# Substitutions in a nanobody designed against archaeal Rpo7

The target was DNA-directed RNA polymerase subunit Rpo7, from Archaea.

Target sequence: MYYVVKAKEKLRVPPQFFRREKNEAIKDVVKEHYARKVSKDFGYVISVLDAKAVGKGLVAPGDPNIYYDAEYSLLTFNLEINEVVLGVVRETIDFGAFVNIGPFEALLHISQISKEKFTHDKKSRVLHNRDKSKTLKKGDVIVAKISSVSMKDNVTDVKIGLTTRDVGLGKLDWLVEKKAKKGGKKK

Starting nanobody, numbered sequentially like the target: QVQLQESGGGLVQAGGSLRLSCAASGRRFSYYNAGWFRQAPGKEREFVATVDWIAGTIVYADFVKGRFTLSRDNAKNMVYLQMNSLKPEDTAVYYCGANYDLDDLRDPSTFHYWGQGTQVTVSS

The predicted pose of the binder on its target:
């Protein structure tokens, strides 16, 4: 889920920023600390929307830095277990599919695709059920539920598990196909 | 597919230390469960330590008793076993294993990929 987070913090501004306008310097310091990183407090920080100094800077003897009270806003993305998300299949492999969800990559494990058994065809790079009536391949859009999350400081170390086993999840044509078979319609 | 290669084995005196390394090649190794197993002559392959891919939970065999430490570096596709306070009973071929199932990580039969093994010999 995307969020806008407002925060206040005392920030140390080092000398390399002194030629900048102070609010631009604050924004650059906030970017350096948080942007494109996983924060324990904020989740994944996509970008810094704005930042400003509040009041005057403080300088201490023997310290080359200027300290400001700052207010800033962050665009963040949070991962919540059991949240239903849209994803795009990026790659298929013998144990499942890698799926993009927002700024993250997640694994849809092959056992989590369906109650039906799926297998991977290495030649076509397609995951499919026994009769090939359901397929999953690169570029497919899926509705999935977040089943597991391991948050880490580095976004490349974050691990996310998905499931499409529950009713209403998976590809849209799986749902339409099931409805059409039930209706006995048109041949 | 993943390929595994162990290194760091050798001969060491009792009370000594060794660090085993497992280098993985192949795509997406960070999405595999991984760990260490060992096999002494005439015995079955036995669980030493494993780590799951998502939570990073590490489990150790009871005989480890804090002497061994498993660690994993996903950026380098490496799994390590730091072995301290080695005993003659620790003499075995040590294997790096990997799997992608959600089964019991203490059971070697659930692991699909294995290295060639590295010999650890602890002399008295």
């Amino acid at each position: 889920m995307y969020y806008v987070v407002k925060a206040k913090e005392k920030l140390r501004v080092p000398p390399q920023f002194f030629r900048r306008e102070k609010n631009e310097a604050i924004k650059d310091v906030v970017k350096e600390h948080y942007a494109r990183k996983v924060s324990k407090d904020f989740g994944y920080v996509i970008s810094v929307l704005d930042a400003k100094a509040v009041g005057k800077g403080l300088v201490a003897p023997g310290d080359p830095n200027i300290y400001y009270d700052a207010e800033y806003s962050l665009l963040t993305f949070n991962l919540e277990i059991n949240e239903v998300v849209l994803g795009v299949v990026r790659e298929t492999i013998d144990f499942g599919a890698f799926v993009n969800i927002g700024p993250f990559e997640a694994l849809l494990h092959i056992s989590q695709i369906s109650k039906e058994k799926f297998t991977h065809d290495k030649k076509s790079r397609v995951l499919h059920n026994r009769d090939k009536s359901k397929t999953l391949k690169k570029g497919d859009v899926i509705v999935a539920k977040i089943s597991s999350v391991s948050m880490k400081d580095n976004v490349t170390d974050v691990k996310i598990g998905l499931t499409t086993r529950d009713v209403g999840l998976g590809k849209l044509d799986w749902l339409v196909e099931k409805k059409a078979k039930k209706g006995g319609k048109k041949k | 597919q993943v390929q595994l290669q162990e290194s760091g084995g050798g001969l060491v005196q009792a009370g000594g230390s060794l660090r085993l390394s497992c280098a993985a090649s192949g795509r997406r190794f960070s999405y595999y469960n991984a760990g260490w197993f060992r096999q002494a002559p005439g015995k079955e392959r036995e669980f030493v330590a494993t780590v799951d891919w998502i939570a990073g939970t590490i489990v150790y065999a009871d005989f480890v008793k804090g002497r061994f430490t498993l660690s994993r570096d996903n950026a380098k596709n490496m799994v390590y076993l730091q072995m301290n306070s080695l005993k003659p009973e620790d003499t075995a071929v040590y294997y790096c294993g990997a799997n992608y199932d959600l089964d019991d990580l203490r059971d070697p039969s659930t692991f699909h990929y294995w290295g060639q093994g590295t010999q650890v010999t602890v002399s008295s």

All structures were computed, and every statement about binding is a prediction drawn from a modeled interface, with nothing measured.

## 1. S30W

The first design replaced S30, in CDR1 of the binder, with tryptophan. The serine had formed a hydrogen bond with target K159. The predicted effect of S30W on affinity was detrimental, and the starting design was kept.

The variant could not be placed reliably on the target, so its contacts were unknown. Tryptophan lacks the serine hydroxyl, and its large ring may have been hard to accommodate beside the lysine.

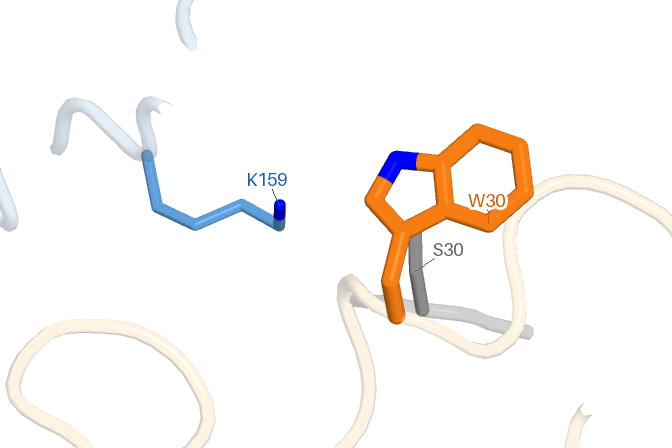
S30W beside target K159, with the old side chain in gray, the new one in orange and the target in blue. The close-ups each come from a single predicted structure, whose polar contacts are dashed; the description keeps to bonds found in a majority of the models.

## 2. Y31D

Binder Y31, also in CDR1, lay against target F95, F98, L107 and K159 before it was changed to aspartate. Carrying Y31D, the binder was predicted to be severely impaired in binding relative to the starting design.

No dependable model of the complex emerged. Phenylalanine, leucine and the hydrocarbon stem of lysine offer a largely nonpolar surface, well suited to an aromatic ring. A short carboxylate would probably cover little of it and be costly to strip of water.

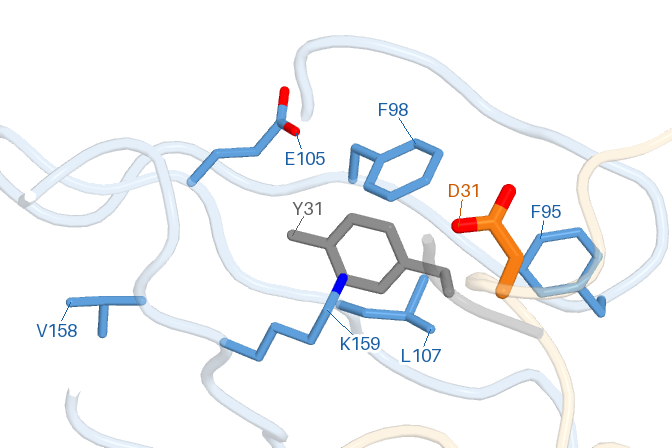
Y31D among target F95, F98, E105, L107 and K159.

## 3. R28M

Methionine took the place of CDR1 residue R28, which had formed salt bridges with target E91 and E105 and rested on F98. In the presence of R28M, modeled binding appeared diminished, and the substitution was dropped.

The bound arrangement was uncertain. Methionine retains a long, flexible chain but has no charge, so the likely cost was the loss of pairing with the target's glutamates.

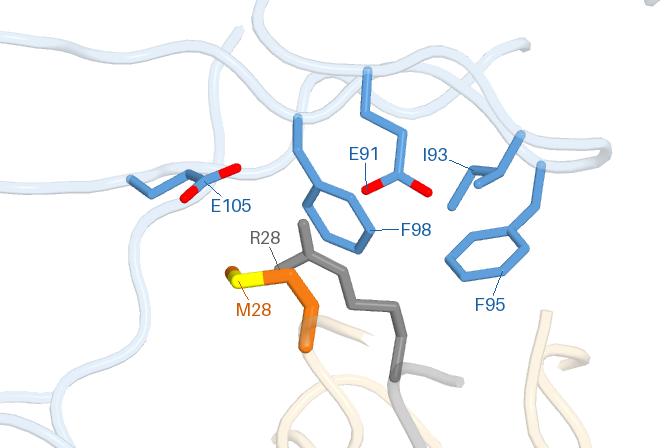
R28M with target E91, F98 and E105.

## 4. W53K

In CDR2, binder W53 leaned on target L107 and K159, and this design exchanged it for lysine. All told, the W53K variant was expected to bind much more weakly than the starting design, which remained the best so far.

The prediction gave no trustworthy contacts. The substitution plausibly did harm in two ways, by removing a broad ring from the leucine and by bringing a positive charge close to the target's own lysine.

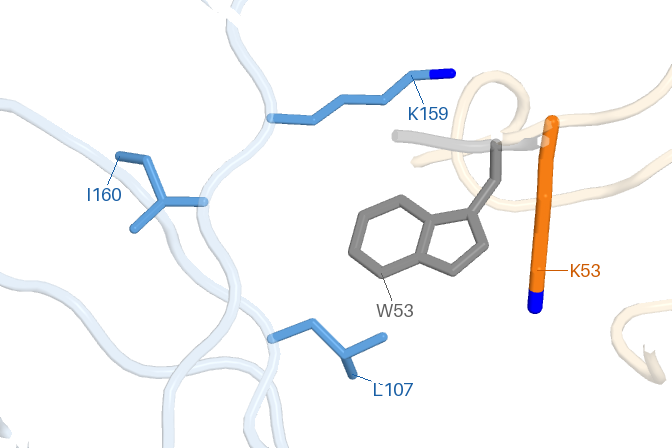
W53K with target L107, K159 and I160.

## 5. R28V and Y100I

This design combined R28V in CDR1 with Y100I in CDR3. Binder R28 had engaged target E91, E105 and F98, while Y100 had contacted target F95 and made a backbone hydrogen bond with H109. Their joint effect on computed affinity was unfavorable, and neither was kept.

Without a well-defined complex, the loss could not be apportioned. Valine, like methionine, cannot form salt bridges, which may have been explanation enough; the separate effect of Y100I remained unknown.

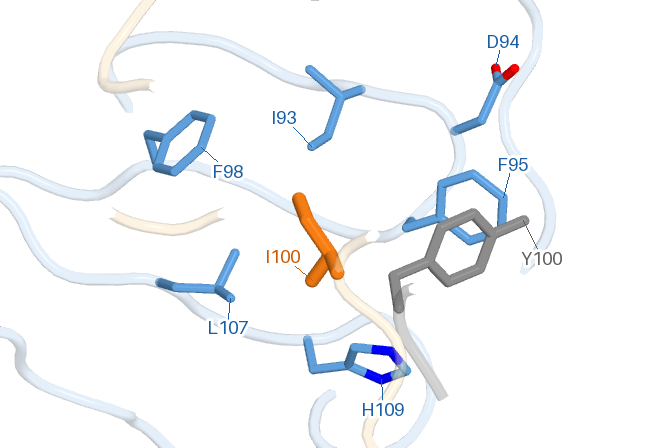
Y100I with target D94, F95, L107 and H109.

## 6. Y31F

Y31F removed only the hydroxyl from the binder ring that met target F95, F98, L107 and K159. With this substitution, the binder was essentially unchanged in predicted binding, and the starting design stayed in place.

F31 still touched target F95, F98 and L107, though no longer K159. Elsewhere, binder Y113 gained a hydrogen bond to target D94. Set beside Y31D, the result suggested that the ring did most of the work at this position and that the hydroxyl was dispensable.

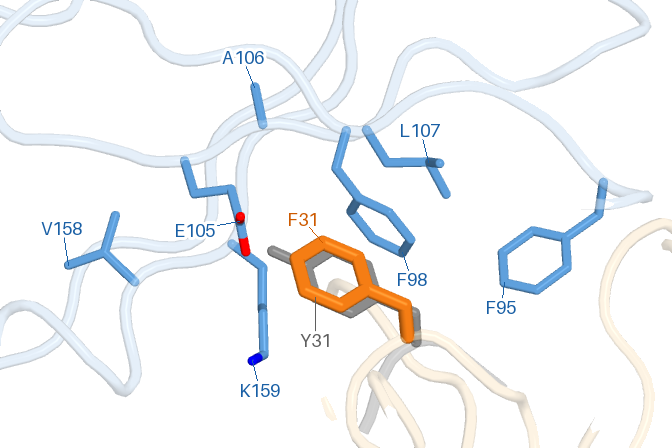
Y31F among target F95, F98, L107 and K159.

## 7. A55D and Y100H

A55D in CDR2 was paired with Y100H in CDR3. Binder A55 had only grazed target S150 and K152, whereas Y100 had lain against target F95, with a backbone hydrogen bond to H109. With both substitutions present, binding appeared enhanced in the prediction. This became the best design so far, and both were carried forward.

D55 remained at the margin near target S150. H100 preserved the contacts of the tyrosine, and binder L102 gained a contact with target Q112. The smaller ring may have let CDR3 settle differently, but this design alone could not assign the benefit to either substitution.

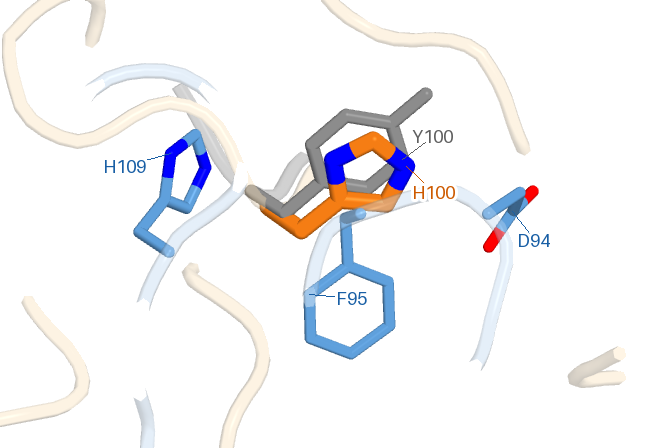
Y100H with target D94, F95 and H109.

## 8. Y32W and W53D

Y32W enlarged a CDR1 ring that touched target F95, and W53D put aspartate where the binder's tryptophan had met target L107 and K159. Overall, the variant was predicted to bind far more weakly than design 7 and was set aside.

Its position on the target was unresolved. In view of W53K, removal of the ring at position 53 was a plausible cause, although crowding by W32 could also have contributed.

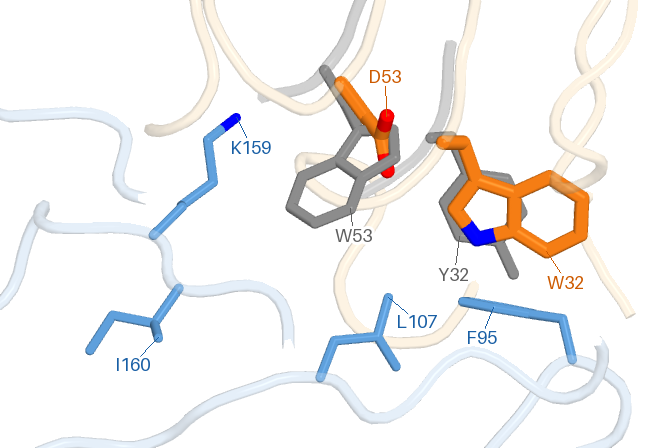
W53D and Y32W with target F95, L107, K159 and I160.

## 9. W53S

Here serine alone replaced binder W53, the partner of target L107 and K159. The expected effect of W53S on affinity was harmful, and design 7 was retained.

The modeling yielded no reliable geometry. Because even a small, neutral replacement was unfavorable, the tryptophan's broad surface probably mattered in itself. The larger loss with lysine was consistent with an added penalty for charge, though that substitution had been made in a different parent.

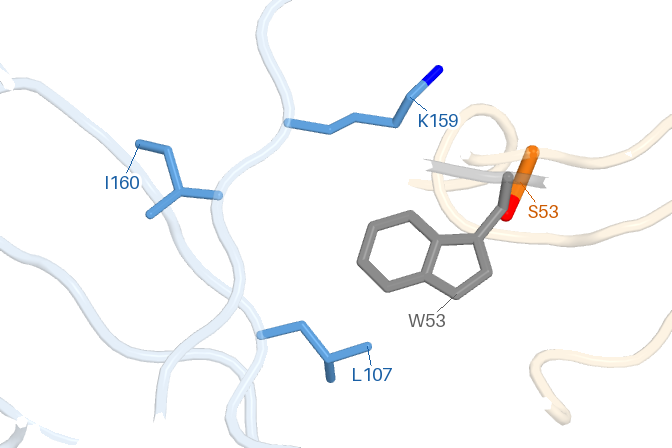
W53S with target L107, K159 and I160.

## 10. D55T

Binder D55, in only glancing contact with target S150, was changed to threonine. Bearing D55T, the binder was about equal in computed binding to the best design so far, and the substitution was not adopted.

T55 was just as peripheral, while its neighbor I54 picked up a contact with target I160. Neither that contact nor removal of the negative charge seemed to yield a net benefit.

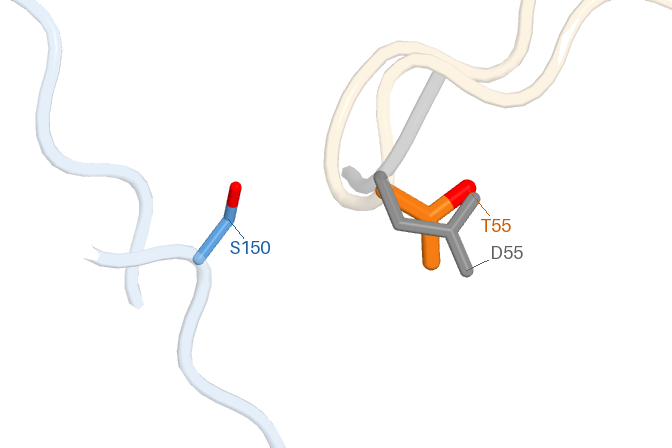
D55T beside target S150.

## 11. Y31K and Y113S

This design replaced two binder tyrosines, through Y31K and Y113S. In design 7, Y31 lay against target F98, L107 and K159, and Y113 in CDR3 formed a hydrogen bond with target D94. In the presence of the pair, predicted binding appeared greatly diminished, and both were discarded.

No credible bound structure was obtained. Lysine at position 31 would lose the aromatic contacts and bring a like charge toward target K159. That reading agreed with the earlier evidence for a ring there, but a contribution from Y113S could not be excluded.

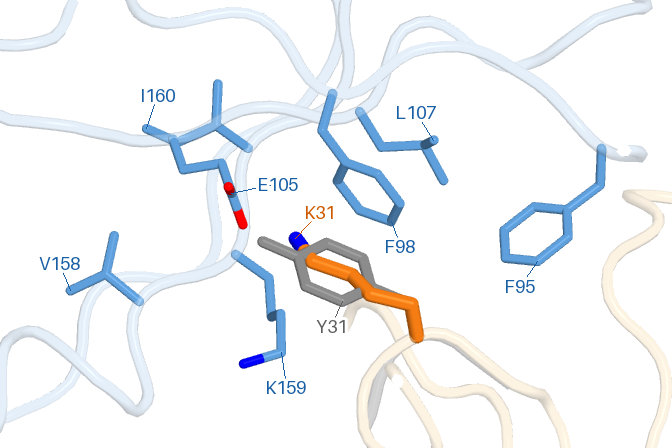
Y31K, with the variant laid onto the earlier design's pose, near target F95, F98, L107 and K159.

## 12. S30T and Y31W

Adjacent CDR1 residues were enlarged by S30T and Y31W. In design 7, S30 only brushed target K159, while Y31 contacted F98, L107 and K159. On balance, the variant was expected to bind no differently, and design 7 remained the best so far.

T30 stayed at the fringe of target K159. W31 kept the tyrosine's partners and also reached target A106. Position 31 thus seemed to accept different aromatic rings, and position 30 a modest increase in size, although opposing effects could have canceled.

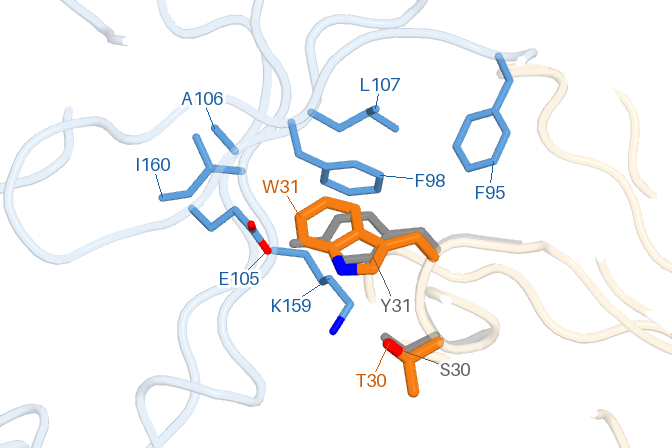
Y31W and S30T with target F98, A106, L107 and K159.

## 13. Y113R

Arginine replaced binder Y113, the hydrogen-bond partner of target D94. No appreciable effect on affinity was predicted for Y113R, and it was not carried forward.

R113 formed a salt bridge with the same aspartate. Charged groups must give up favorable interactions with water in order to pair, which may explain why the salt bridge offered no advantage over the hydrogen bond.

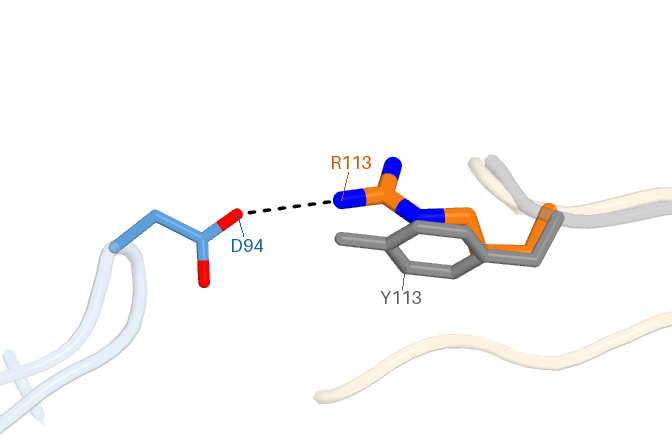
Y113R beside target D94.

## 14. D55A

D55A restored the starting alanine in CDR2, where the aspartate had scarcely reached target S150. Carrying D55A, the binder was improved in predicted binding over design 7 and became the best design so far.

The contacts did not explain the gain: A55 also only skimmed target S150, and binder L102 lost contact with target H109. Since threonine had not helped, a small nonpolar side chain may have mattered more than neutrality alone. This design differed from the start only by Y100H, which isolated the histidine as favorable and implied that design 7 had advanced despite A55D.

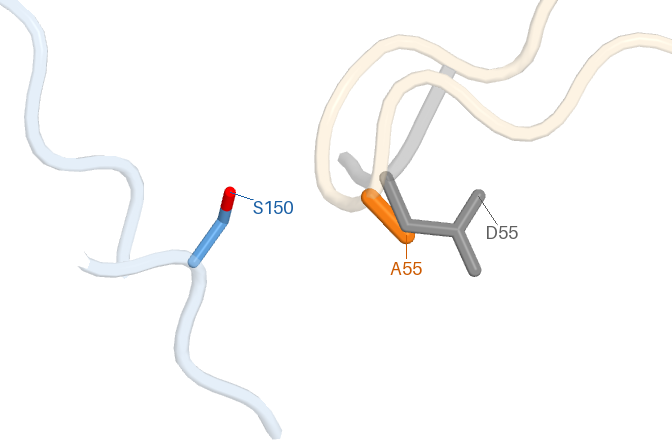
D55A beside target S150.

## 15. D101P

Proline replaced CDR3 residue D101, which had made only slight contact with target H109. In the presence of D101P, modeled binding appeared enhanced relative to design 14, and the substitution was kept.

P101 nestled against target F95 and L107 and made a backbone hydrogen bond with H109, while binder H100 lost its own bond to that residue. In CDR1, R28 and Y31 gained close contact with target E105; Y31 also formed a hydrogen bond with the E105 backbone and ceased to touch F95. Proline's nonpolar ring probably suited this surface better than a carboxylate, and its restricted backbone may have steadied the loop.

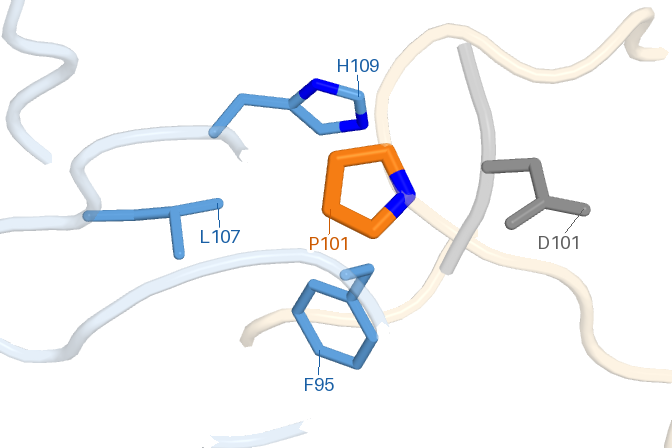
D101P, with the old binder laid onto the new pose, near target F95, L107 and H109.

## The resulting design and the preferences of Rpo7

Design 15 was the best overall. It differed from the start by Y100H and D101P and was predicted to bind far more strongly, through a confidently modeled interface.

Final sequence: QVQLQESGGGLVQAGGSLRLSCAASGRRFSYYNAGWFRQAPGKEREFVATVDWIAGTIVYADFVKGRFTLSRDNAKNMVYLQMNSLKPEDTAVYYCGANHPLDDLRDPSTFHYWGQGTQVTVSS

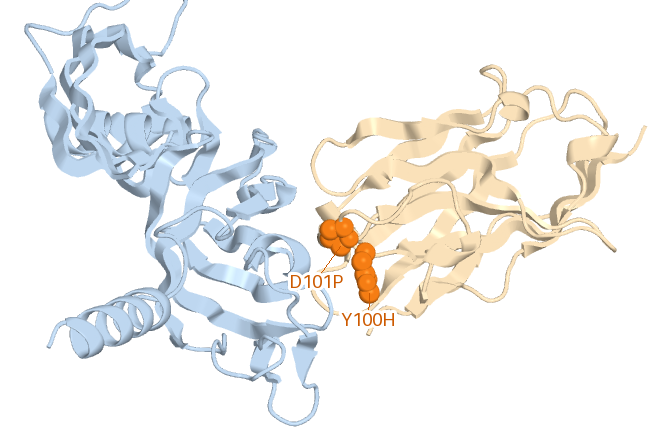
The whole final complex, with the target in pale blue, the binder in pale orange and the side chains introduced by Y100H and D101P as orange spheres.

The predictions favored a binder that covered target F95, F98, L107 and K159 with rings. Binder positions 31 and 53 were the most sensitive of those tested. Position 31 accepted tyrosine, phenylalanine or, alongside S30T, tryptophan, whereas every design lacking W53 fared worse. In CDR3, histidine at 100 and proline at 101 were preferred, both against target F95, with the proline also meeting L107 and H109.

Around this core, the models favored arginine at binder position 28, opposite target E91 and E105, a small hydroxyl-bearing residue at 30, and alanine at 55. Position 113 accepted tyrosine or arginine. Binder R27 paired with target E91, Y32 touched target F95, and I54 met target S148, K159 and I160 with a backbone hydrogen bond to S150, but none of these was varied alone.

The changes to avoid, on the computed evidence, were replacing the ring at 31 or 53 with a charged side chain, shrinking W53 to serine, removing the positive charge at 28, and placing a bulky ring at 30.